# Side-chain requirements of a minibinder against a YozE SAM-like protein

The target is a YozE SAM-like domain-containing protein from Eubacteriales, and the sequence used may represent one domain of it. Its binding site spans helices and loops, mixing aromatic side chains with charged ones of both signs.

Target sequence: MDRDYFDRPERYKDLNEKDKVVLDNWIKSKFEVASSNYTIRSSYGLKHDLNRDTGIYVYNGQFKGAMLAAGFTAVDERMLNWHFKMKERIPNSFYGFCLRRYKYNNSHLGDFTRDMEKAPEFPRESIDKVEIKDYLYKKHACVEAIKAFEKAWMNFEKSRK

Starting minibinder of 63 residues: MEFPFSERRRSAGFRDRAIRLIREYAIESGDEDDLRLLFDIESMSTIELEDILDILEFSRARR

Predicted complex (target, then binder):
């Protein structure tokens, strides 16, 4: 078996029907087709996000095949790990506000926003300051993260008024 | 698990440390997707290296 076997999109056909349904639905719930890549995550990272959210593990090829089947296209199929022409479905929430404003900034607010993106079980749909602050304390967020949160929250409140 | 602290990307030597740890963890896991990362690792951005390192550390903790 060659080293590229698990990387091939054709491996999508190897998934059992239950796992295909879970995978396909997860893709539809998270992403929209777009004309360009608006995400940082490659197929390698996205399959791990899937595993975290659903409990199923797939190989890179299986994930790439599922994305093709869902109607997405890769930026460059010659790469080992693919980025797709897509954007994330961004919630109308504090998290969504931060993604829209800070995700690509080289700043403390940008760092905080990317940290929220990776944070397990972060309340991504929330508009409740207390709920989000409680999450940050429960997860032992450092002083710098709390400072960034408070600054970002102040800006979020201004944007809503 | 604790809230991430991505500011470590700006520390001196992070890139070299991340590459070393990713190699170590990929070899340790033996997972084909993890091992295949090593072919492209020198060309990856620091942001991507941090994402991969976090993923591998999370996977190790669950084993």
């Amino acid at each position: 078996m060659d080293r590229d076997y698990f990387d091939r999109p054709e491996r999508y056909k190897d998934l059992n029907e239950k796992d295909k349904v879970v995978l396909d639905n997860w893709i539809k719930s998270k992403f929209e087709v777009a004309s360009s890549n608006y995400t940082i995550r490659s197929s390698y990272g996205l399959k791990h996000d899937l595993n975290r959210d659903t409990g199923i593990y797939v190989y890179n090829g299986q994930f790439k095949g599922a994305m093709l089947a869902a109607g997405f296209t890769a930026v460059d199929e010659r790469m080992l790990n693919w980025h797709f022409k897509m954007k994330e479905r961004i919630p109308n929430s504090f998290y969504g506000f931060c993604l829209r404003r800070y995700k690509y900034n080289n700043s403390h607010l940008g760092d905080f926003t990317r940290d929220m993106e990776k944070a397990p079980e972060f309340p991504r749909e929330s508009i409740d300051k207390v709920e989000i602050k409680d999450y940050l304390y429960k997860k032992h967020a450092c002083v710098e993260a709390i400072k960034a949160f408070e600054k970002a929250w102040m800006n979020f409140e201004k944007s809503r008024k | 698990m604790e809230f991430p602290f991505s500011e470590r990307r700006r520390s001196a030597g992070f890139r070299d440390r991340a590459i070393r740890l990713i190699r170590e963890y990929a070899i340790e896991s033996g997972d084909e997707d993890d091992l295949r990362l090593l072919f492209d690792i020198e060309s990856m951005s620091t942001i991507e290296l941090e994402d991969i390192l976090d993923i591998l550390e999370f996977s190790r903790a669950r084993r």

All structures and effects described here come from computation rather than experiment. Each variant is made from the running best, initially the starting design, and compared with it. Residues belong to the binder unless identified as the target's.

## The N-terminal loop and the starts of helices 2 and 3

Arg10His+Asp31Leu is expected to be a much weaker binder and is set aside. In the starting design, Arg10 forms a salt bridge with target Asp111 and hydrogen bonds to target Asn106 and the Ser107 backbone. Asp31, just before helix 2, hydrogen-bonds to target Tyr57. The variant cannot be placed reliably, and lost polar contacts at either position could be responsible.

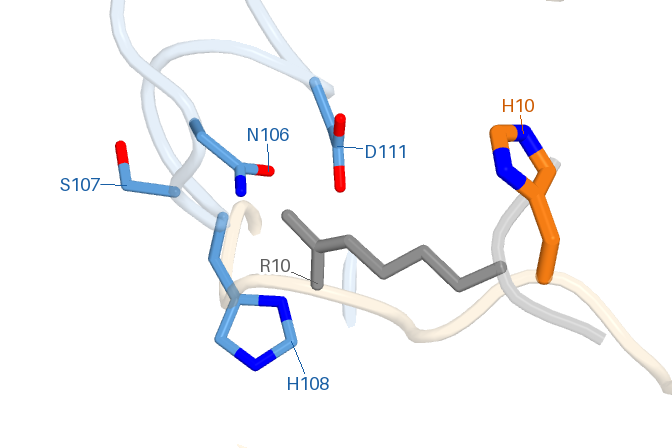
Arg10His is laid onto the earlier pose near target Asn106, Ser107 and Asp111, with the old side chain gray, the new one orange and target residues blue. Here and below, any dashes link polar atoms that lie close in one sampled model; only those that persist from model to model count as bonds in the text.

With Glu48Asp, in helix 3, a weaker binder is expected, so the starting design stays. Glu48 has no consistent target contact and the shorter aspartate yields no dependable pose, leaving the loss unexplained.

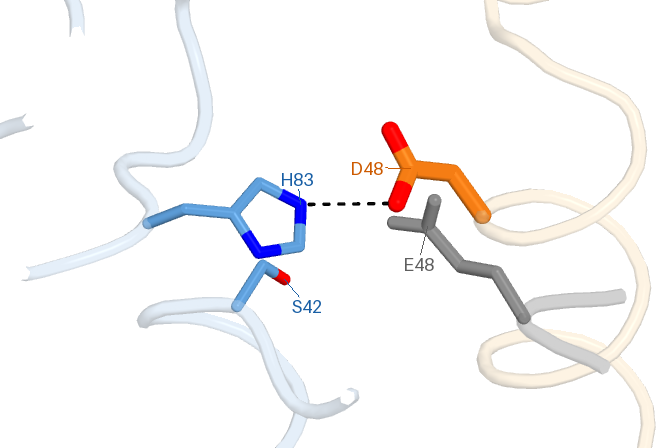
Glu48Asp is shown with target Ser42 and His83.

Glu32Pro is expected to give a much stronger binder and becomes the running best. Glutamate lies against target Phe6, whereas proline touches both Phe6 and Tyr59 of the target. Proline is well tolerated at the start of a helix, and its nonpolar ring probably suits these aromatics better than a carboxylate. The gain comes although Glu7 loses its hydrogen bond to target His108.

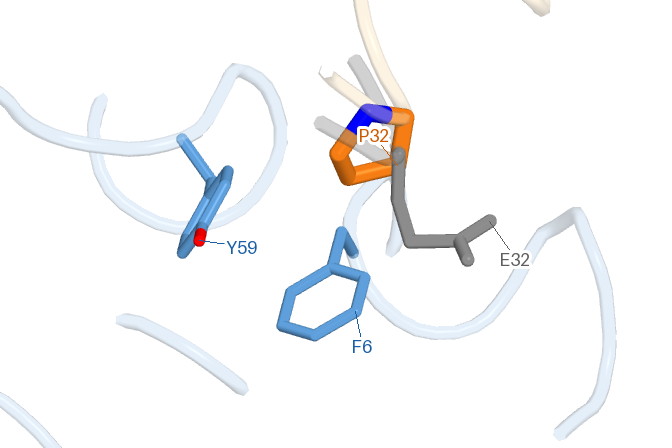
Glu32Pro is shown beside target Phe6 and Tyr59.

Arg10Trp+Asp33Ile makes for a much weaker predicted binder and is dropped. Arg10 has no lasting target contact in the running best. Asp33, however, nestles among target Tyr44, Lys47, Tyr59 and Asn60, pairing with the lysine and hydrogen-bonding to the asparagine backbone. Isoleucine can do neither, which may explain the result, but the variant's placement is uncertain and the tryptophan may contribute.

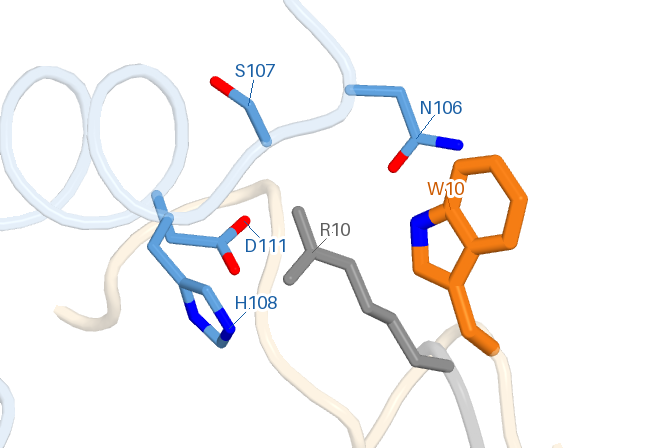
Arg10Trp is laid onto the earlier pose near target Asn106, His108 and Asp111.

## The contact faces of the helices

For Arg36Glu, in helix 2, the expectation is a weaker binder, and arginine is retained. Arg36 hydrogen-bonds to the backbone of target Arg3, rests on target Leu80 and forms a salt bridge with target Asp7. Glutamate still touches target Arg3 but brings negative charge close to target Asp4 and Asp7, plausibly turning attraction into repulsion.

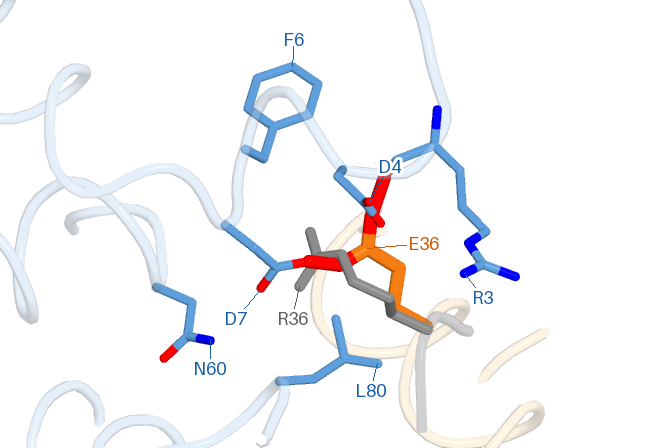
Arg36Glu is shown among target Arg3, Asp4, Asp7 and Leu80.

Asp34Ile is expected to be a far weaker binder and is not kept. Asp34 hydrogen-bonds to target Tyr44, and with isoleucine no reliable complex emerges. This suggests that the tyrosine needs a polar partner here, even though nonpolar side chains meet it elsewhere.

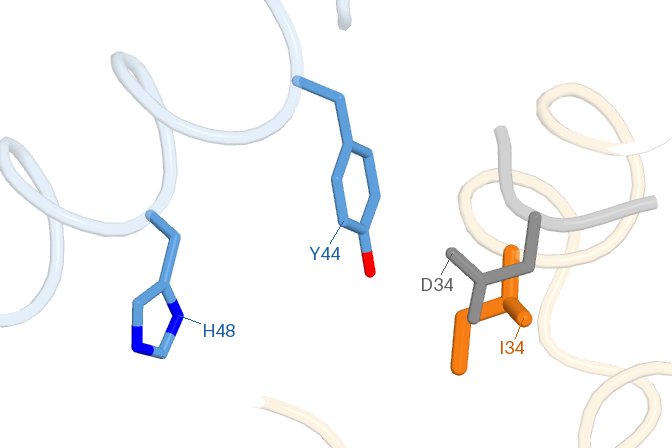
Asp34Ile is shown with target Tyr44 and His48.

The helix 3 replacement Asp51Lys gives a much weaker predicted binder, leaving the running best unchanged. Asp51 forms a salt bridge with target Arg41. Lysine would probably repel that arginine, although the variant has no trustworthy pose to confirm it.

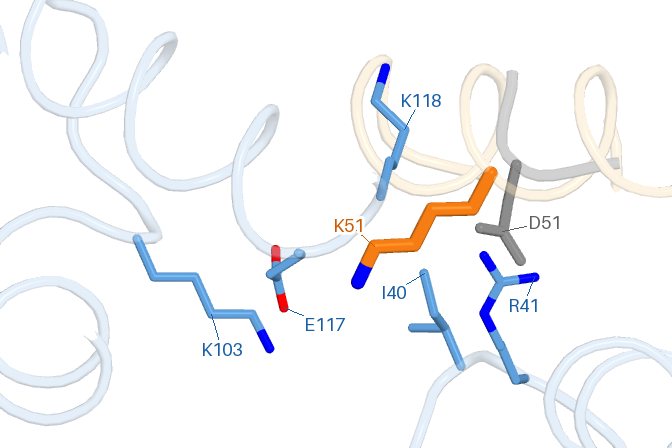
Asp51Lys is shown near target Ile40, Arg41 and Lys118.

Pro32Tyr+Leu37Tyr is expected to bind far more weakly and is discarded. Pro32 sits against target Phe6 and Tyr59, and Leu37 against target Tyr44. Tyrosine may be too bulky at either helix 2 position, but the variant's binding mode is unresolved and the effects cannot be separated.

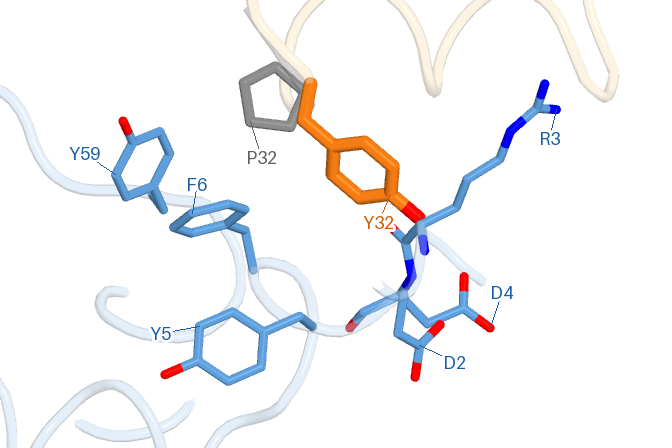
Pro32Tyr is laid onto the earlier pose near target Phe6 and Tyr59.

## The N-terminus and the polar contacts of the helices

Glu2Lys+Pro4Leu is expected to be a stronger binder, and both replacements are carried forward. Glu2 only grazes target Lys139 and His140, as Pro4 does target Asp115. In the variant the binder shifts, and Leu4 lies against target Phe112, Asp115 and Ala145, with a hydrogen bond from its backbone to the aspartate. Met1 reaches target His108, while Lys2 finds no regular partner. Leucine offers a larger nonpolar side chain and the backbone NH that proline lacks, a plausible source of the gain, though neither replacement is tested alone.

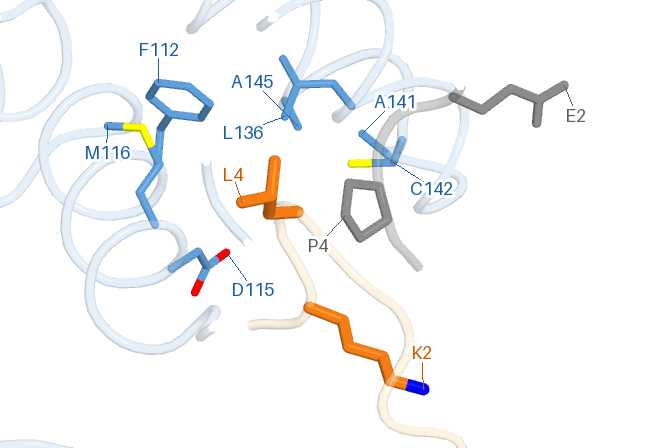
Pro4Leu+Glu2Lys is shown with the old binder laid onto the new pose, near target Phe112, Asp115 and Ala145.

With Asp33Phe+Phe39Glu, a much weaker binder is expected, and neither replacement is kept. Phenylalanine cannot reproduce the bonds from Asp33 to target Lys47 and the Asn60 backbone, and glutamate removes the ring that rests on target Arg3. No credible pose is obtained. The result fits a need for aspartate at position 33 without isolating it.

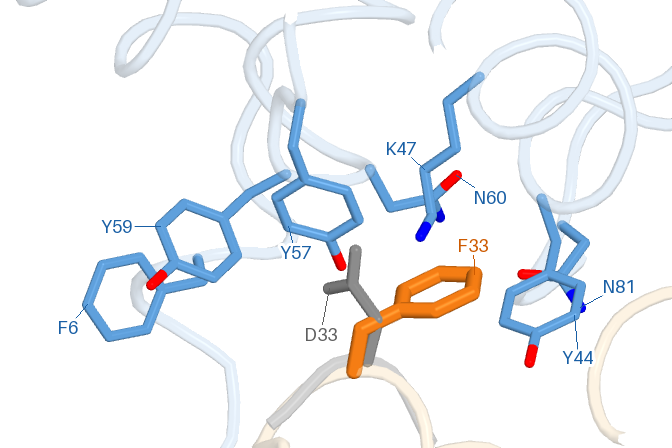
Asp33Phe is laid onto the earlier pose among target Tyr44, Lys47, Tyr59 and Asn60.

Asp51Glu yields a stronger predicted binder and becomes the running best. The salt bridge to target Arg41 gives way to close contact with target Ser42, including hydrogen bonds to its side chain and backbone. Further along helix 3, Asp54 meets target Pro120, Phe58 meets target Tyr135, and Arg62 forms a salt bridge with target Glu121. The extra methylene seems to let the acid reach a new partner while the helix settles more fully onto the target.

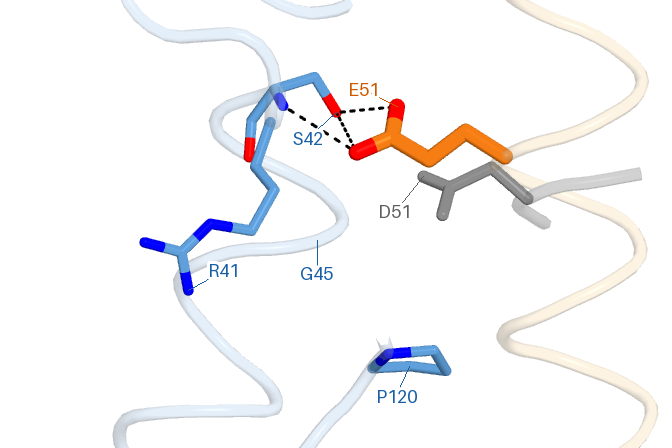
Asp51Glu is shown with target Arg41, Ser42 and Pro120.

## Helix 3 and the patch around target Arg3

Ile55His is expected to be a weaker binder, so isoleucine stays. Both side chains contact target Tyr44, Gly45 and His48, although the distant Leu4 loses touch with target Ala145. The local contacts do not explain the difference, but an aliphatic group may fit this surface better than a polar ring.

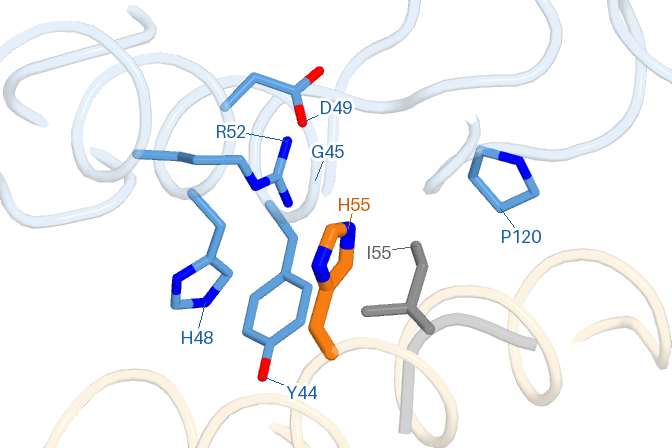
Ile55His is shown against target Tyr44, Gly45 and His48.

For Arg36Trp+Arg62Tyr, the prediction is a weaker binder, and the pair is set aside. Trp36 still touches target Arg3 but lacks the arginine's hydrogen bond to that backbone and its salt bridge, now with target Asp4. Tyr62 exchanges the salt bridge to target Glu121 for packing and a hydrogen bond with target Lys138. Pro32 leaves target Phe6, and new salt bridges from Asp40 to target Arg3 and Glu51 to target Arg41 apparently do not compensate.

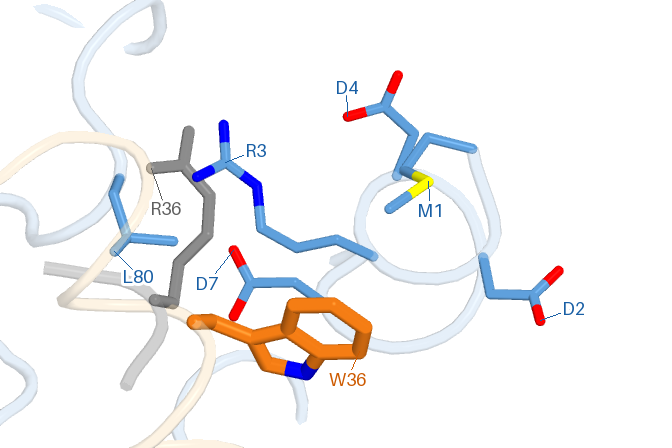
Arg36Trp is shown near target Arg3, Asp4 and Leu80.

Arg36Trp alone is expected to be a much weaker binder and is not adopted. The indole spreads over target Arg3, Asp4, Asp7 and Leu80 without the arginine's polar bonds. Asp40 and Glu51 gain contacts, but Asp54 and Phe58 lose theirs with target Pro120 and Tyr135. Bulk thus seems a poor substitute for positive charge beside these aspartates. The milder loss in the preceding variant suggests that Tyr62 helps when Trp36 is present.

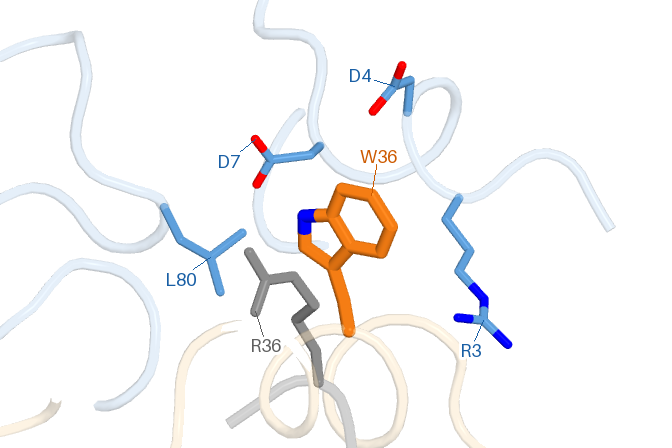
Arg36Trp is shown among target Arg3, Asp4, Asp7 and Leu80.

Phe39Gln gives a weaker predicted binder, and phenylalanine remains. Its ring lies against target Arg3, whereas glutamine only brushes target Arg3 and Asp4. Arg36 also moves its salt bridge from target Asp4 to Asp7. A neutral amide probably offers the target arginine too little, being neither aromatic nor oppositely charged.

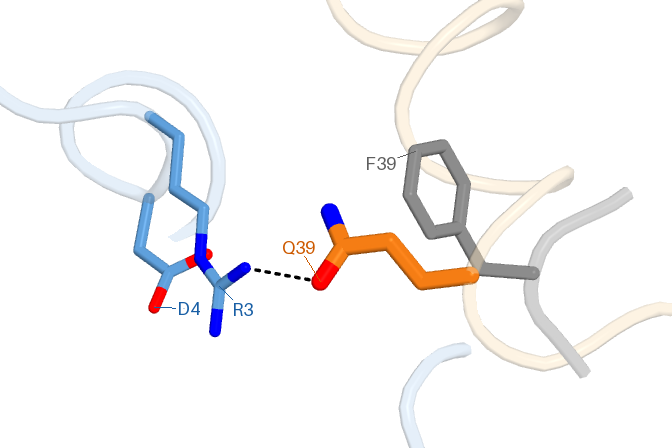
Phe39Gln is shown beside target Arg3 and Asp4.

Phe5Thr+Phe39Asp is expected to bind about as well as the running best, which is retained. Phe5 rests on target Asp115 and Ala141, while the smaller threonine scarcely reaches target Asp115 and Lys118. Nearby, Phe3 gains contact with target Phe112 and Leu4 loses target Ala145. Asp39 replaces ring packing with a salt bridge to target Arg3. Gains and losses may cancel, or both replacements may be nearly neutral.

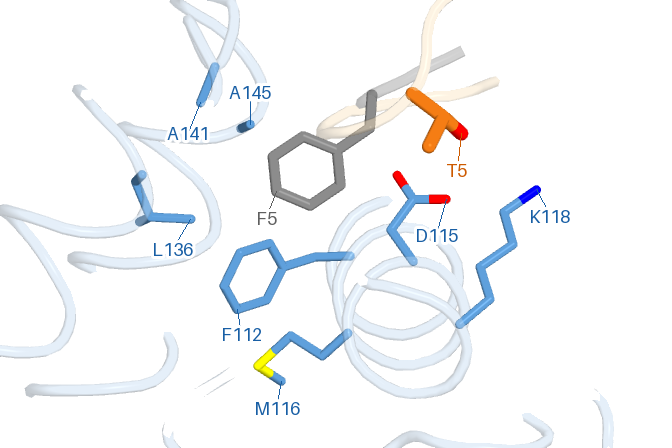
Phe5Thr is shown with target Asp115, Lys118 and Ala141.

With Glu51Trp+Leu56Phe, a far weaker binder is expected, and the pair is dropped. The binder shifts, and Trp51 lies against target Ile40 and Arg41 without the hydrogen bonds to target Ser42. Position 56 only skims target Tyr44 with either side chain. Loss of the acid is therefore the likelier cause, though it is not isolated.

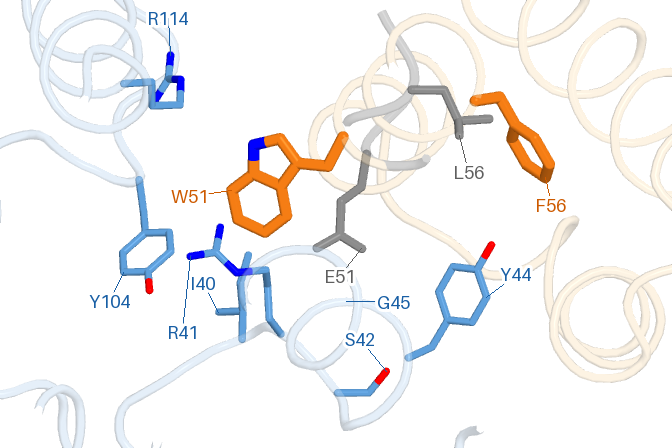
Glu51Trp+Leu56Phe is shown near target Ile40, Arg41, Ser42 and Tyr44.

## The interface as a whole

The best design overall carries Glu2Lys+Pro4Leu+Glu32Pro+Asp51Glu. It is expected to be a much stronger binder than the starting design, and its interface is modelled with confidence.

Its sequence is: MKFLFSERRRSAGFRDRAIRLIREYAIESGDPDDLRLLFDIESMSTIELEEILDILEFSRARR

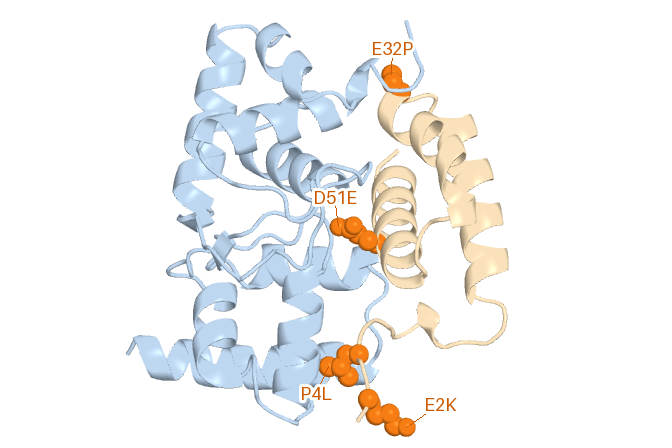
The whole complex is shown with the target pale blue, the binder pale orange and the side chains that differ from the start as orange spheres.

The predictions favor an interface carried by helices 2 and 3. On helix 2, they favor proline at position 32 against target Phe6 and Tyr59, aspartate at 34 for target Tyr44, and arginine at 36 beside target Asp4 and Asp7. Paired replacements also point to aspartate at 33 for target Lys47. Position 39 meets target Arg3 better with phenylalanine than with glutamine, and aspartate may also serve.

On helix 3, the predicted preference is for an acid at 51, ideally glutamate reaching target Ser42, and for nonpolar isoleucine at 55 against target Tyr44 and His48. At the N-terminus, leucine at 4 near target Asp115 and Ala145 is favored in combination with lysine at 2. The predictions argue against reversing the charge at 36 or 51, shortening Glu48, and trading the helices' hydrogen-bonded, charged side chains for hydrophobic bulk.